The surface covered by this binder joined two kinds of structure: a helix rich in glutamates, and an exposed strand edge with a hydrophobic patch beside it. It belonged to a J domain-containing protein from bees (Anthophila), and the sequence used may represent only one domain.

Target sequence: MTSLMNYYDVLGCTRESTAEDVKRAYRALALKFHPDKNTSESDSANLQRVLEAWHTLRDPKSRREYDAVQRQEELDLENVPIYAKISIDEMKETDGNGDTLAYPCRCGGSYRIEKRYTWEKNQSIHVPCLECTFLVVIET

Starting nanobody (VHH): QLQLVESGGGLVQAGGSMRLSCAASGTVYIYSMGWHRQAPGKQRELVAKIRGDGTEYDDSVKGRFTISRDNTKNTVYLQMNSLKVEDTAVYYCAATTYTPYLIIYWGQGTQVTVSS

A model of the two together, with the target as the first chain:
């Protein structure tokens, strides 16, 4: 599990985008988040993500390697058996800060998700246990 | 928030054709877009998905159904040909992202009824 967006998602393009489309997407976002054209710290963080995505996707070899890893990770997630489907109402806030929900796993670990991902309705969210390979699906 | 609205369902005779549409409130090409269906008393199942130019189909619909996308209209389609009574279900549009979790955003569904 990672906390990072897919590089194609960062650039607003797809795995099937041409090298020229990827480059065009990069240039537009780099200009948008350029320090001379923004005053936001979030825009500086966004620029770093855009540069990281571009660094990997600009080179055909590193792009192919990235695509292969991403495809395998997606397939692995899609093939993990769903242990249970639960309502968001069955999850509990974690100690004190209120930003994270948790649900106990039979292994002794837990399934955890930040509340910000649960605010929208009509979602199914696949959450792996922190300690084992079990998945739960959270319905919002 | 990404919102998905299905249309195009209804009643059709077996052997007939129907096209479903899914209008999205945002950019669709950044998601794995798909159609799922749920027949009465059954679990919701994937029918077709599209990400970029790649498509995948459930074996039961291969050769009969075609998923496609119009990025300028933020719309995904399911062309259904040679319909069978077994295709009767509520069809849901879905958008899937993998960051940092696998999240599926669902539409409200549109009923497809195939009569003999």
């Amino acid at each position: 599990m990672t906390s990072l967006m897919n590089y194609y998602d960062v650039l607003g393009c797809t795995r099937e985008s041409t090298a020229e489309d990827v480059k065009r997407a990069y240039r537009a976002l780099a200009l948008k988040f350029h320090p001379d054209k923004n005053t936001s710290e979030s825009d500086s963080a966004n620029l770093q993500r855009v540069l990281e995505a571009w660094h990997t996707l600009r080179d055909p070899k590193s792009r192919r390697e990235y695509d292969a890893v991403q495809r395998q990770e997606e397939l692995d997630l899609e093939n993990v058996p769903i242990y249970a489907k639960i309502s968001i109402d069955e999850m509990k806030e974690t100690d004190g800060n209120g930003d994270t929900l948790a649900y106990p796993c039979r292994c002794g670990g837990s399934y955890r998700i930040e509340k910000r991902y649960t605010w929208e309705k009509n979602q199914s969210i696949h959450v792996p246990c922190l300690e084992c390979t079990f998945l739960v699906v959270i319905e919002t | 928030q990404l919102q998905l609205v299905e249309s195009g369902g209804g009643l059709v005779q077996a052997g007939g054709s129907m096209r479903l549409s899914c209008a999205a409130s945002g950019t669709v090409y950044i998601y794995s877009m798909g159609w799922h269906r749920q027949a009465p008393g059954k679990q919701r199942e994937l029918v077709a998905k599209i990400r970029g130019d790649g498509t995948e189909y459930d074996d039961s619909v291969k050769g009969r159904f075609t998923i496609s996308r119009d990025n300028t209209k933020n719309t995904v389609y399911l062309q259904m040909n040679s319909l069978k009574v077994e295709d009767t279900a509520v069809y849901y549009c879905a958008a899937t992202t993998y960051t940092p979790y696998l999240i599926i955003y669902w539409g409200q569904g549109t009923q497809v009824t195939v009569s003999s």

Residues are numbered sequentially along each chain, not by an antibody scheme. Nothing was measured: all structures were predicted, and the effect of each swap was inferred from a computed assessment of the interface.

At the start, binder residues L102, I104 and W106 made backbone hydrogen bonds with target H126, S124 and N122, while binder Y101 lay against the hydrophobic patch. On the helix, binder K49 and R51 formed salt bridges with target E78 and E74, respectively. This design was the first running best.

## Variant 1: positions 98 and 101

Swapping Y to F at position 98 and Y to R at position 101, both in CDR3, was predicted to weaken binding greatly. Binder Y98 had hydrogen-bonded to target E78, and Y101 had rested against target I113, Y117, I125 and V127. The variant could not be placed reliably. A charge probably suited that hydrophobic patch poorly, although the effects of the two swaps could not be separated.

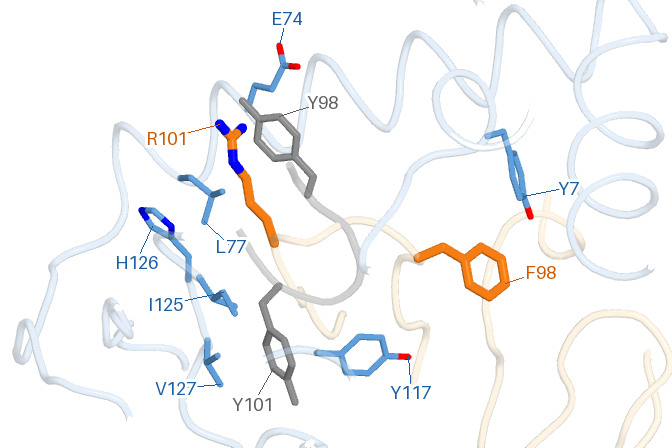
Y to F at position 98 and Y to R at position 101 (old side chains gray, new ones orange), with target residues including E74, Y117 and I125 in blue. Only one of the repeated predictions is pictured each time, with dashes for its possible hydrogen bonds; the text goes by what most predictions agree on, which may be fewer bonds.

## Variant 2: positions 102 and 105

With L to N at position 102 and Y to N at position 105, the nanobody was predicted to bind far worse. These CDR3 side chains had leaned on target H126 and Q123, respectively, and no dependable arrangement emerged after their replacement. Small, polar asparagines may have covered the strand too poorly, though either swap could have been responsible.

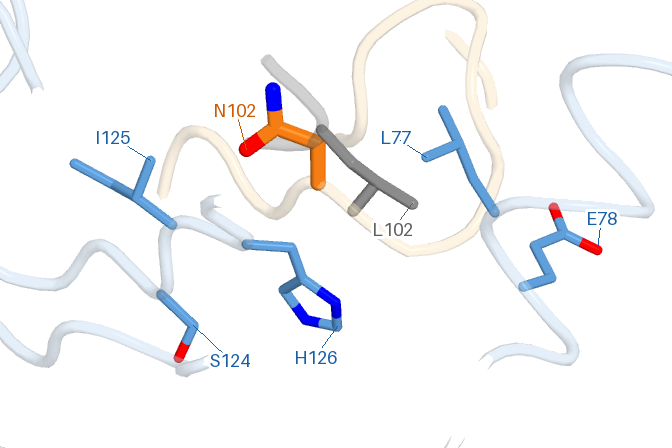
L to N at position 102, overlaid on the earlier pose, with target L77, E78 and H126.

## Variant 3: position 101

A lone swap of Y to T at position 101 was expected to reduce affinity. Besides covering the hydrophobic patch, the tyrosine had hydrogen-bonded to the backbone of target R112. With threonine, the binder's placement became uncertain. Threonine also carries a hydroxyl, but it presumably lacked both the reach and the broad ring surface.

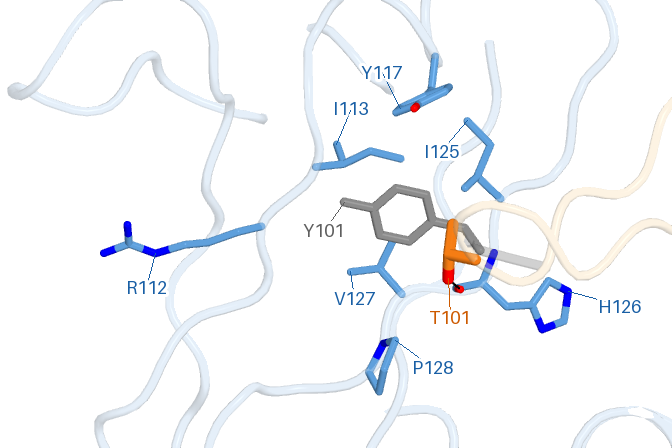
Y to T at position 101, with target R112, I113, Y117, I125 and V127.

## Variant 4: position 98

Changing Y to W at position 98 left predicted binding about the same. Tryptophan kept the contact with target E74 but lost the hydrogen bond to E78, and the binder shifted, bringing its I104 against target S124. A large ring may therefore have mattered more here than the hydroxyl. The swap was not kept.

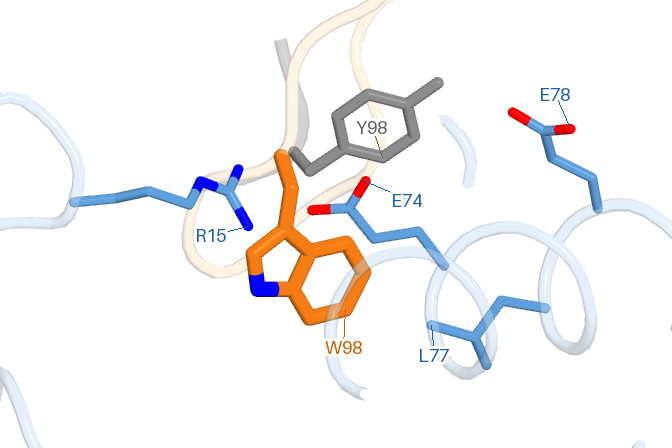
Y to W at position 98, with target R15, E74, L77 and E78.

## Variant 5: position 104

The swap of I to T at position 104 made no appreciable difference in silico. Both residues held target S124 through a hydrogen bond between backbones. Because that bond needs no particular side chain, and both residues are branched types comfortable in strands, the tolerance made chemical sense. The starting design remained the running best.

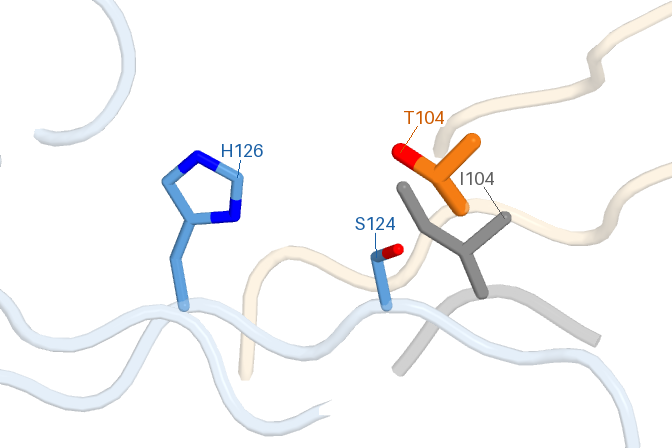
I to T at position 104, with target S124 and H126.

## Variant 6: positions 30 and 102

Combining I to V at position 30, in CDR1, with L to D at position 102 was expected to reduce affinity sharply. Binder I30 had made no steady contact, whereas L102 had lain against target H126. The variant found no convincing fit. Aspartate was the likelier cause, since it would bring negative charge near the acidic helix, but it was not tested alone.

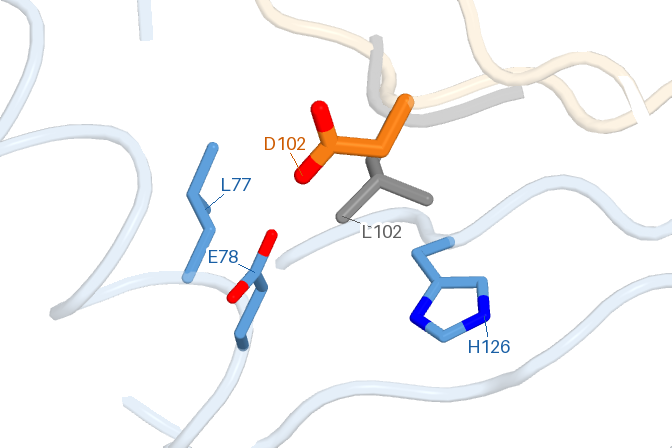
L to D at position 102, overlaid on the earlier pose, with target L77, E78 and H126.

## Variant 7: position 99

Swapping T to R at position 99, in CDR3, was predicted to strengthen binding greatly. Threonine had only grazed target N6, D9 and Y117, while arginine rested against target T2 and hydrogen-bonded to Q70 on the helix. Elsewhere, binder R51 settled against target E74 and framework R69 gained a salt bridge with target E16, although binder Y101 lost touch with target V127.

A long, positive side chain apparently spanned a gap that threonine could not, beside an acidic surface likely to welcome it. This variant became the running best.

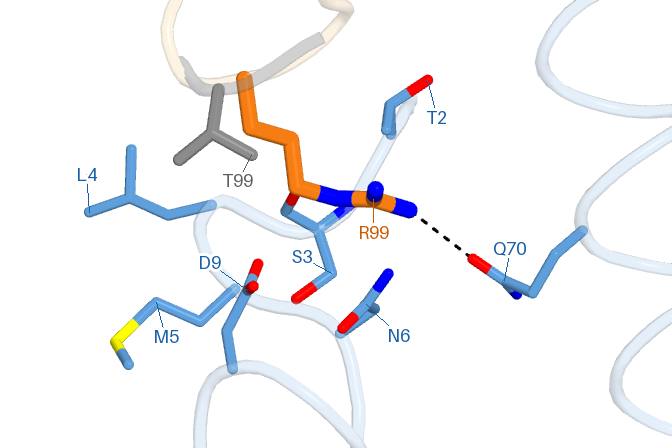
T to R at position 99, with target T2, N6, D9 and Q70.

## Variant 8: positions 98 and 102

A variant carrying Y to K at position 98 and L to Y at position 102 underperformed heavily in silico. In the running best, binder Y98 touched target E74, L77 and E78, and binder L102 touched target L77, E78 and H126. Lysine kept only L77, and the new tyrosine only H126. The salt bridge from binder R69 to target E16 also disappeared.

Lost packing along the helix was a plausible cause. Lysine formed no salt bridge, which suggested that positive charge was not useful everywhere near these glutamates.

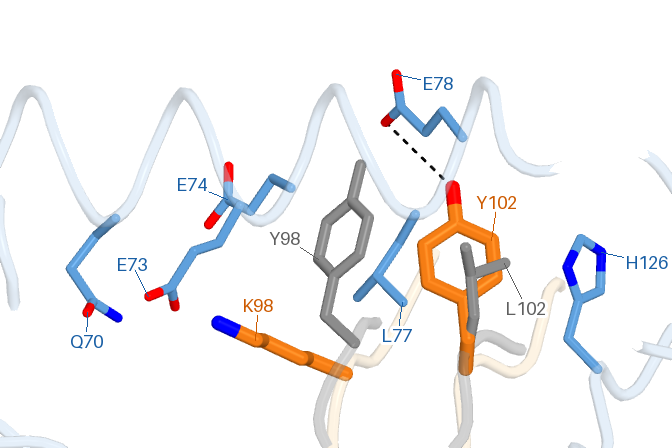
Y to K at position 98 and L to Y at position 102, with target E74, L77, E78 and H126.

## Variant 9: position 100

Expected affinity hardly moved with P to G at position 100, in CDR3. Proline had sat against target Y117, whereas glycine only brushed target L4, N6 and Q70. The binder shifted, and its T27 and I30 gained contacts with target E16 and R15. Meanwhile, binder Y29 left target T14, and binder R69 and Y98 lost their salt bridge and hydrogen bond, respectively. Gains and losses may have cancelled, and the swap was not carried forward.

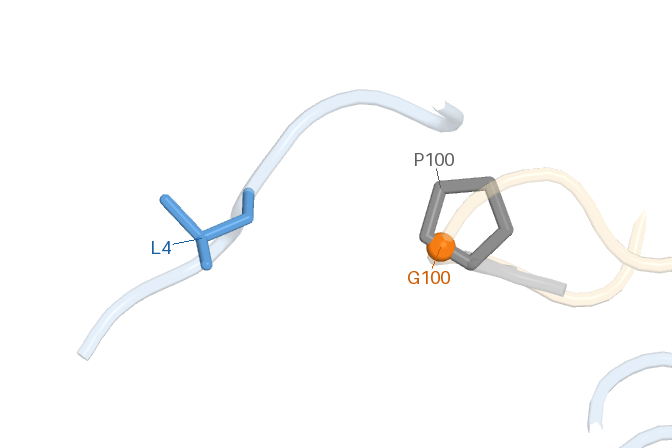
P to G at position 100, with the old binder overlaid on the new pose and target L4 drawn.

## Variant 10: positions 29 and 30

Two CDR1 swaps, Y to A at position 29 and I to G at position 30, were together expected to enhance affinity. Binder Y29 had rested on target T14, which I30 scarcely reached. Alanine made only glancing contact, but the backbone of G30 hydrogen-bonded to target E16. Binder R51 traded its packing against target E74 for L75 and a salt bridge with E78, and binder Y101 regained target V127.

Less bulk and more flexibility may have let the loop approach more closely, though neither swap could be credited alone. Both joined R99 in the new running best.

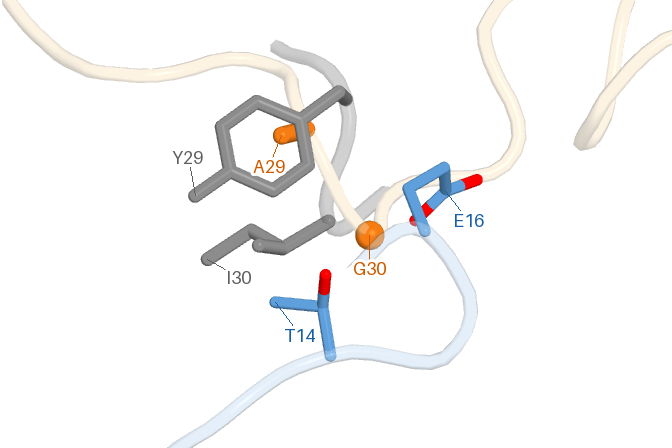
Y to A at position 29 and I to G at position 30, with target T14 and E16.

## Variant 11: position 98

After a swap of Y to M at position 98, the nanobody was predicted to bind worse. Tyrosine had covered target E74, L77 and E78. Methionine instead met target N6, Y7 and Y66, with the binder docked differently. Given the earlier tolerance of tryptophan, a flexible chain seemed a poor substitute for a broad ring on this helix.

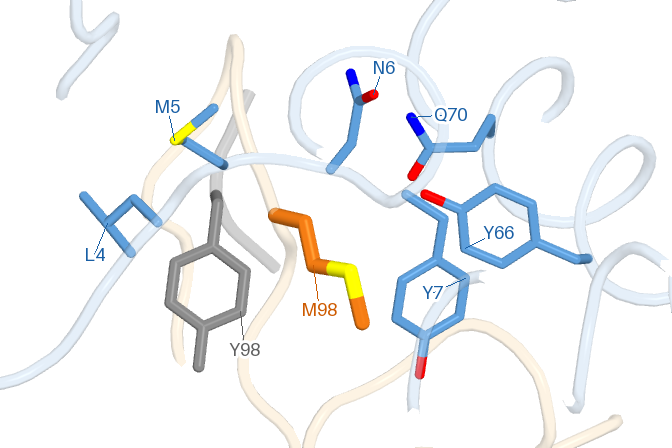
Y to M at position 98, with the old binder overlaid on the new pose and target N6, Y7 and Y66 drawn.

## Variant 12: positions 99 and 100

Reverting R to T at position 99 while swapping P to F at position 100 was predicted to weaken binding severely. By this stage, binder R99 both hydrogen-bonded to target Q70 and formed a salt bridge with E73. Threonine touched only target D9. Phenylalanine exchanged proline's contact with target Y117 for M1, T2, L4, P128 and L130, and binder R51 ended up near the like charge of target R15.

Losing the arginine probably explained much of the decline, in line with variant 7, and the new packing did not compensate.

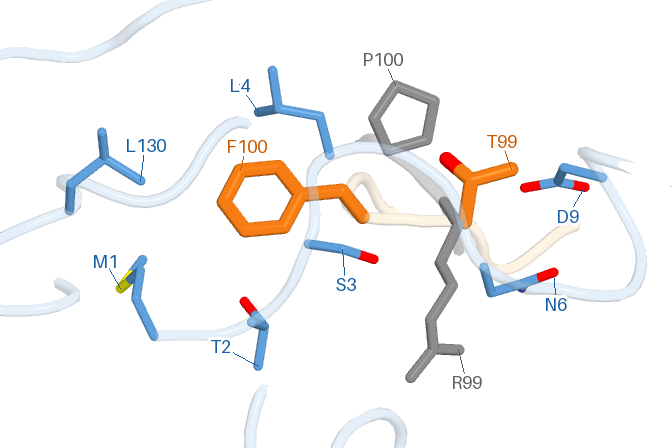
R to T at position 99 and P to F at position 100, with target M1, T2, L4, D9 and L130.

## Variant 13: position 49

The single CDR2 swap of K to N at position 49 underperformed by a wide margin in silico. Lysine had formed a salt bridge with target E78. Asparagine, shorter and neutral, merely skimmed target T2 in a different binding arrangement. The charge pair thus appeared to help fix the nanobody's orientation on the helix.

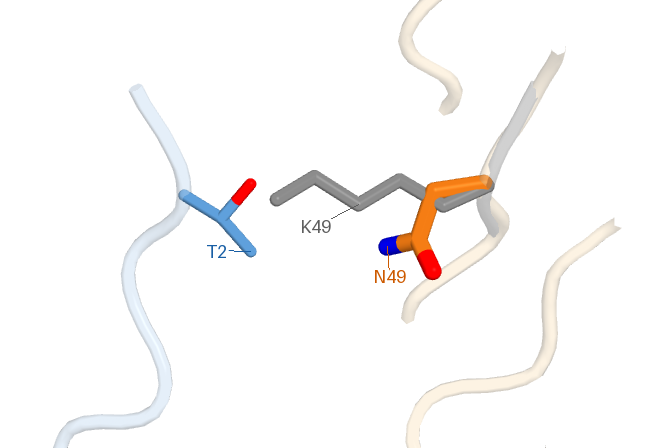
K to N at position 49, with the old binder overlaid on the new pose and target T2 drawn.

## Variant 14: positions 100 and 101

Together, P to Y at position 100 and Y to F at position 101 were expected to reduce affinity. Phenylalanine preserved the hydrophobic contacts but, lacking a hydroxyl, lost the hydrogen bond to the backbone of target R112. Binder Y100 lay against target L4 instead of Y117. Binder Y98 also moved from target E78 toward Q70 and E73, and binder R69 lost its salt bridge. The missing hydroxyl, the added bulk at position 100 or both could have been responsible.

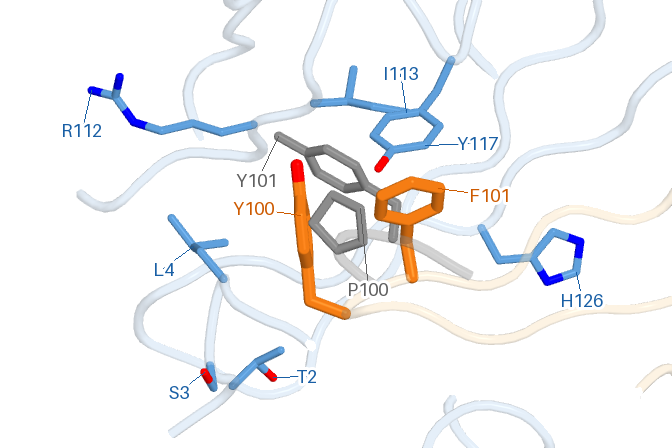
P to Y at position 100 and Y to F at position 101, with target L4, R112, I113 and Y117.

## Variant 15: positions 102 and 103

The CDR3 pair of L to M at position 102 and I to R at position 103 was predicted to weaken binding. Methionine kept the backbone bond to target H126 but lost target L77. Arginine gained a salt bridge with target E120 and still touched I125, while giving up isoleucine's contacts with target Y117 and Q123. As the binder shifted, its G30 and R69 released target E16, and new backbone bonds formed with target D9 and R15.

The added polar contacts apparently did not repay what was lost, although neither swap was isolated. The running best stood.

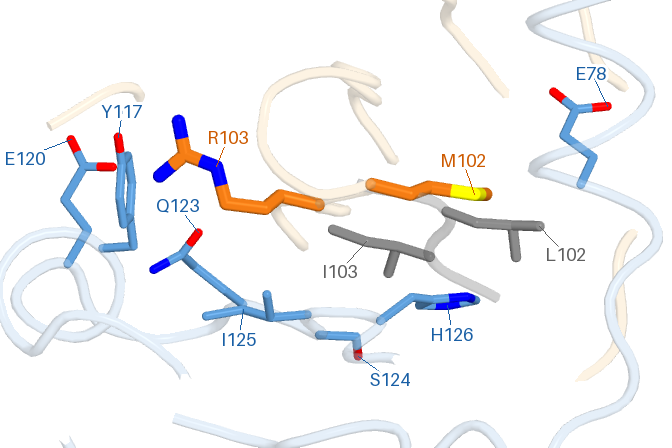
L to M at position 102 and I to R at position 103, with target E78, Y117, E120, I125 and H126.

## The resulting design

The best design overall was variant 10, which carried Y to A at position 29, I to G at position 30 and T to R at position 99. It was predicted to bind far better than the starting nanobody, and its interface was modelled with confidence.

Final sequence: QLQLVESGGGLVQAGGSMRLSCAASGTVAGYSMGWHRQAPGKQRELVAKIRGDGTEYDDSVKGRFTISRDNTKNTVYLQMNSLKVEDTAVYYCAATTYRPYLIIYWGQGTQVTVSS

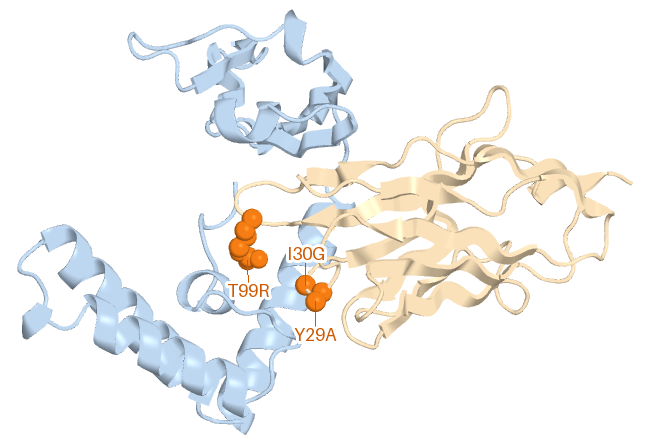
The whole final complex, with the target pale blue, the binder pale orange and the side chains that differ from the start as orange spheres.

## What the target wanted

Along the acidic helix, the predictions favored long, positive side chains placed within reach of a partner: binder K49 for target E78, and binder R99 for target Q70 and E73. They also favored a large aromatic residue at binder position 98, where tyrosine and tryptophan performed alike. In CDR1, small residues at positions 29 and 30 were preferred as a pair.

On the hydrophobic patch and strand edge, the predictions favored tyrosine at binder position 101, with L102, I103 and Y105 providing further packing, though the evidence for those three came only from paired swaps. Position 104 worked through its backbone and accepted threonine, and position 100 accepted glycine.

The changes to avoid, by the same predictions, were removing the charge at binder position 49 or 99, giving up the ring at 98 or 101, and probably placing polar residues at 102 or bulky rings at 100. New contacts elsewhere did not make up for disturbing these positions.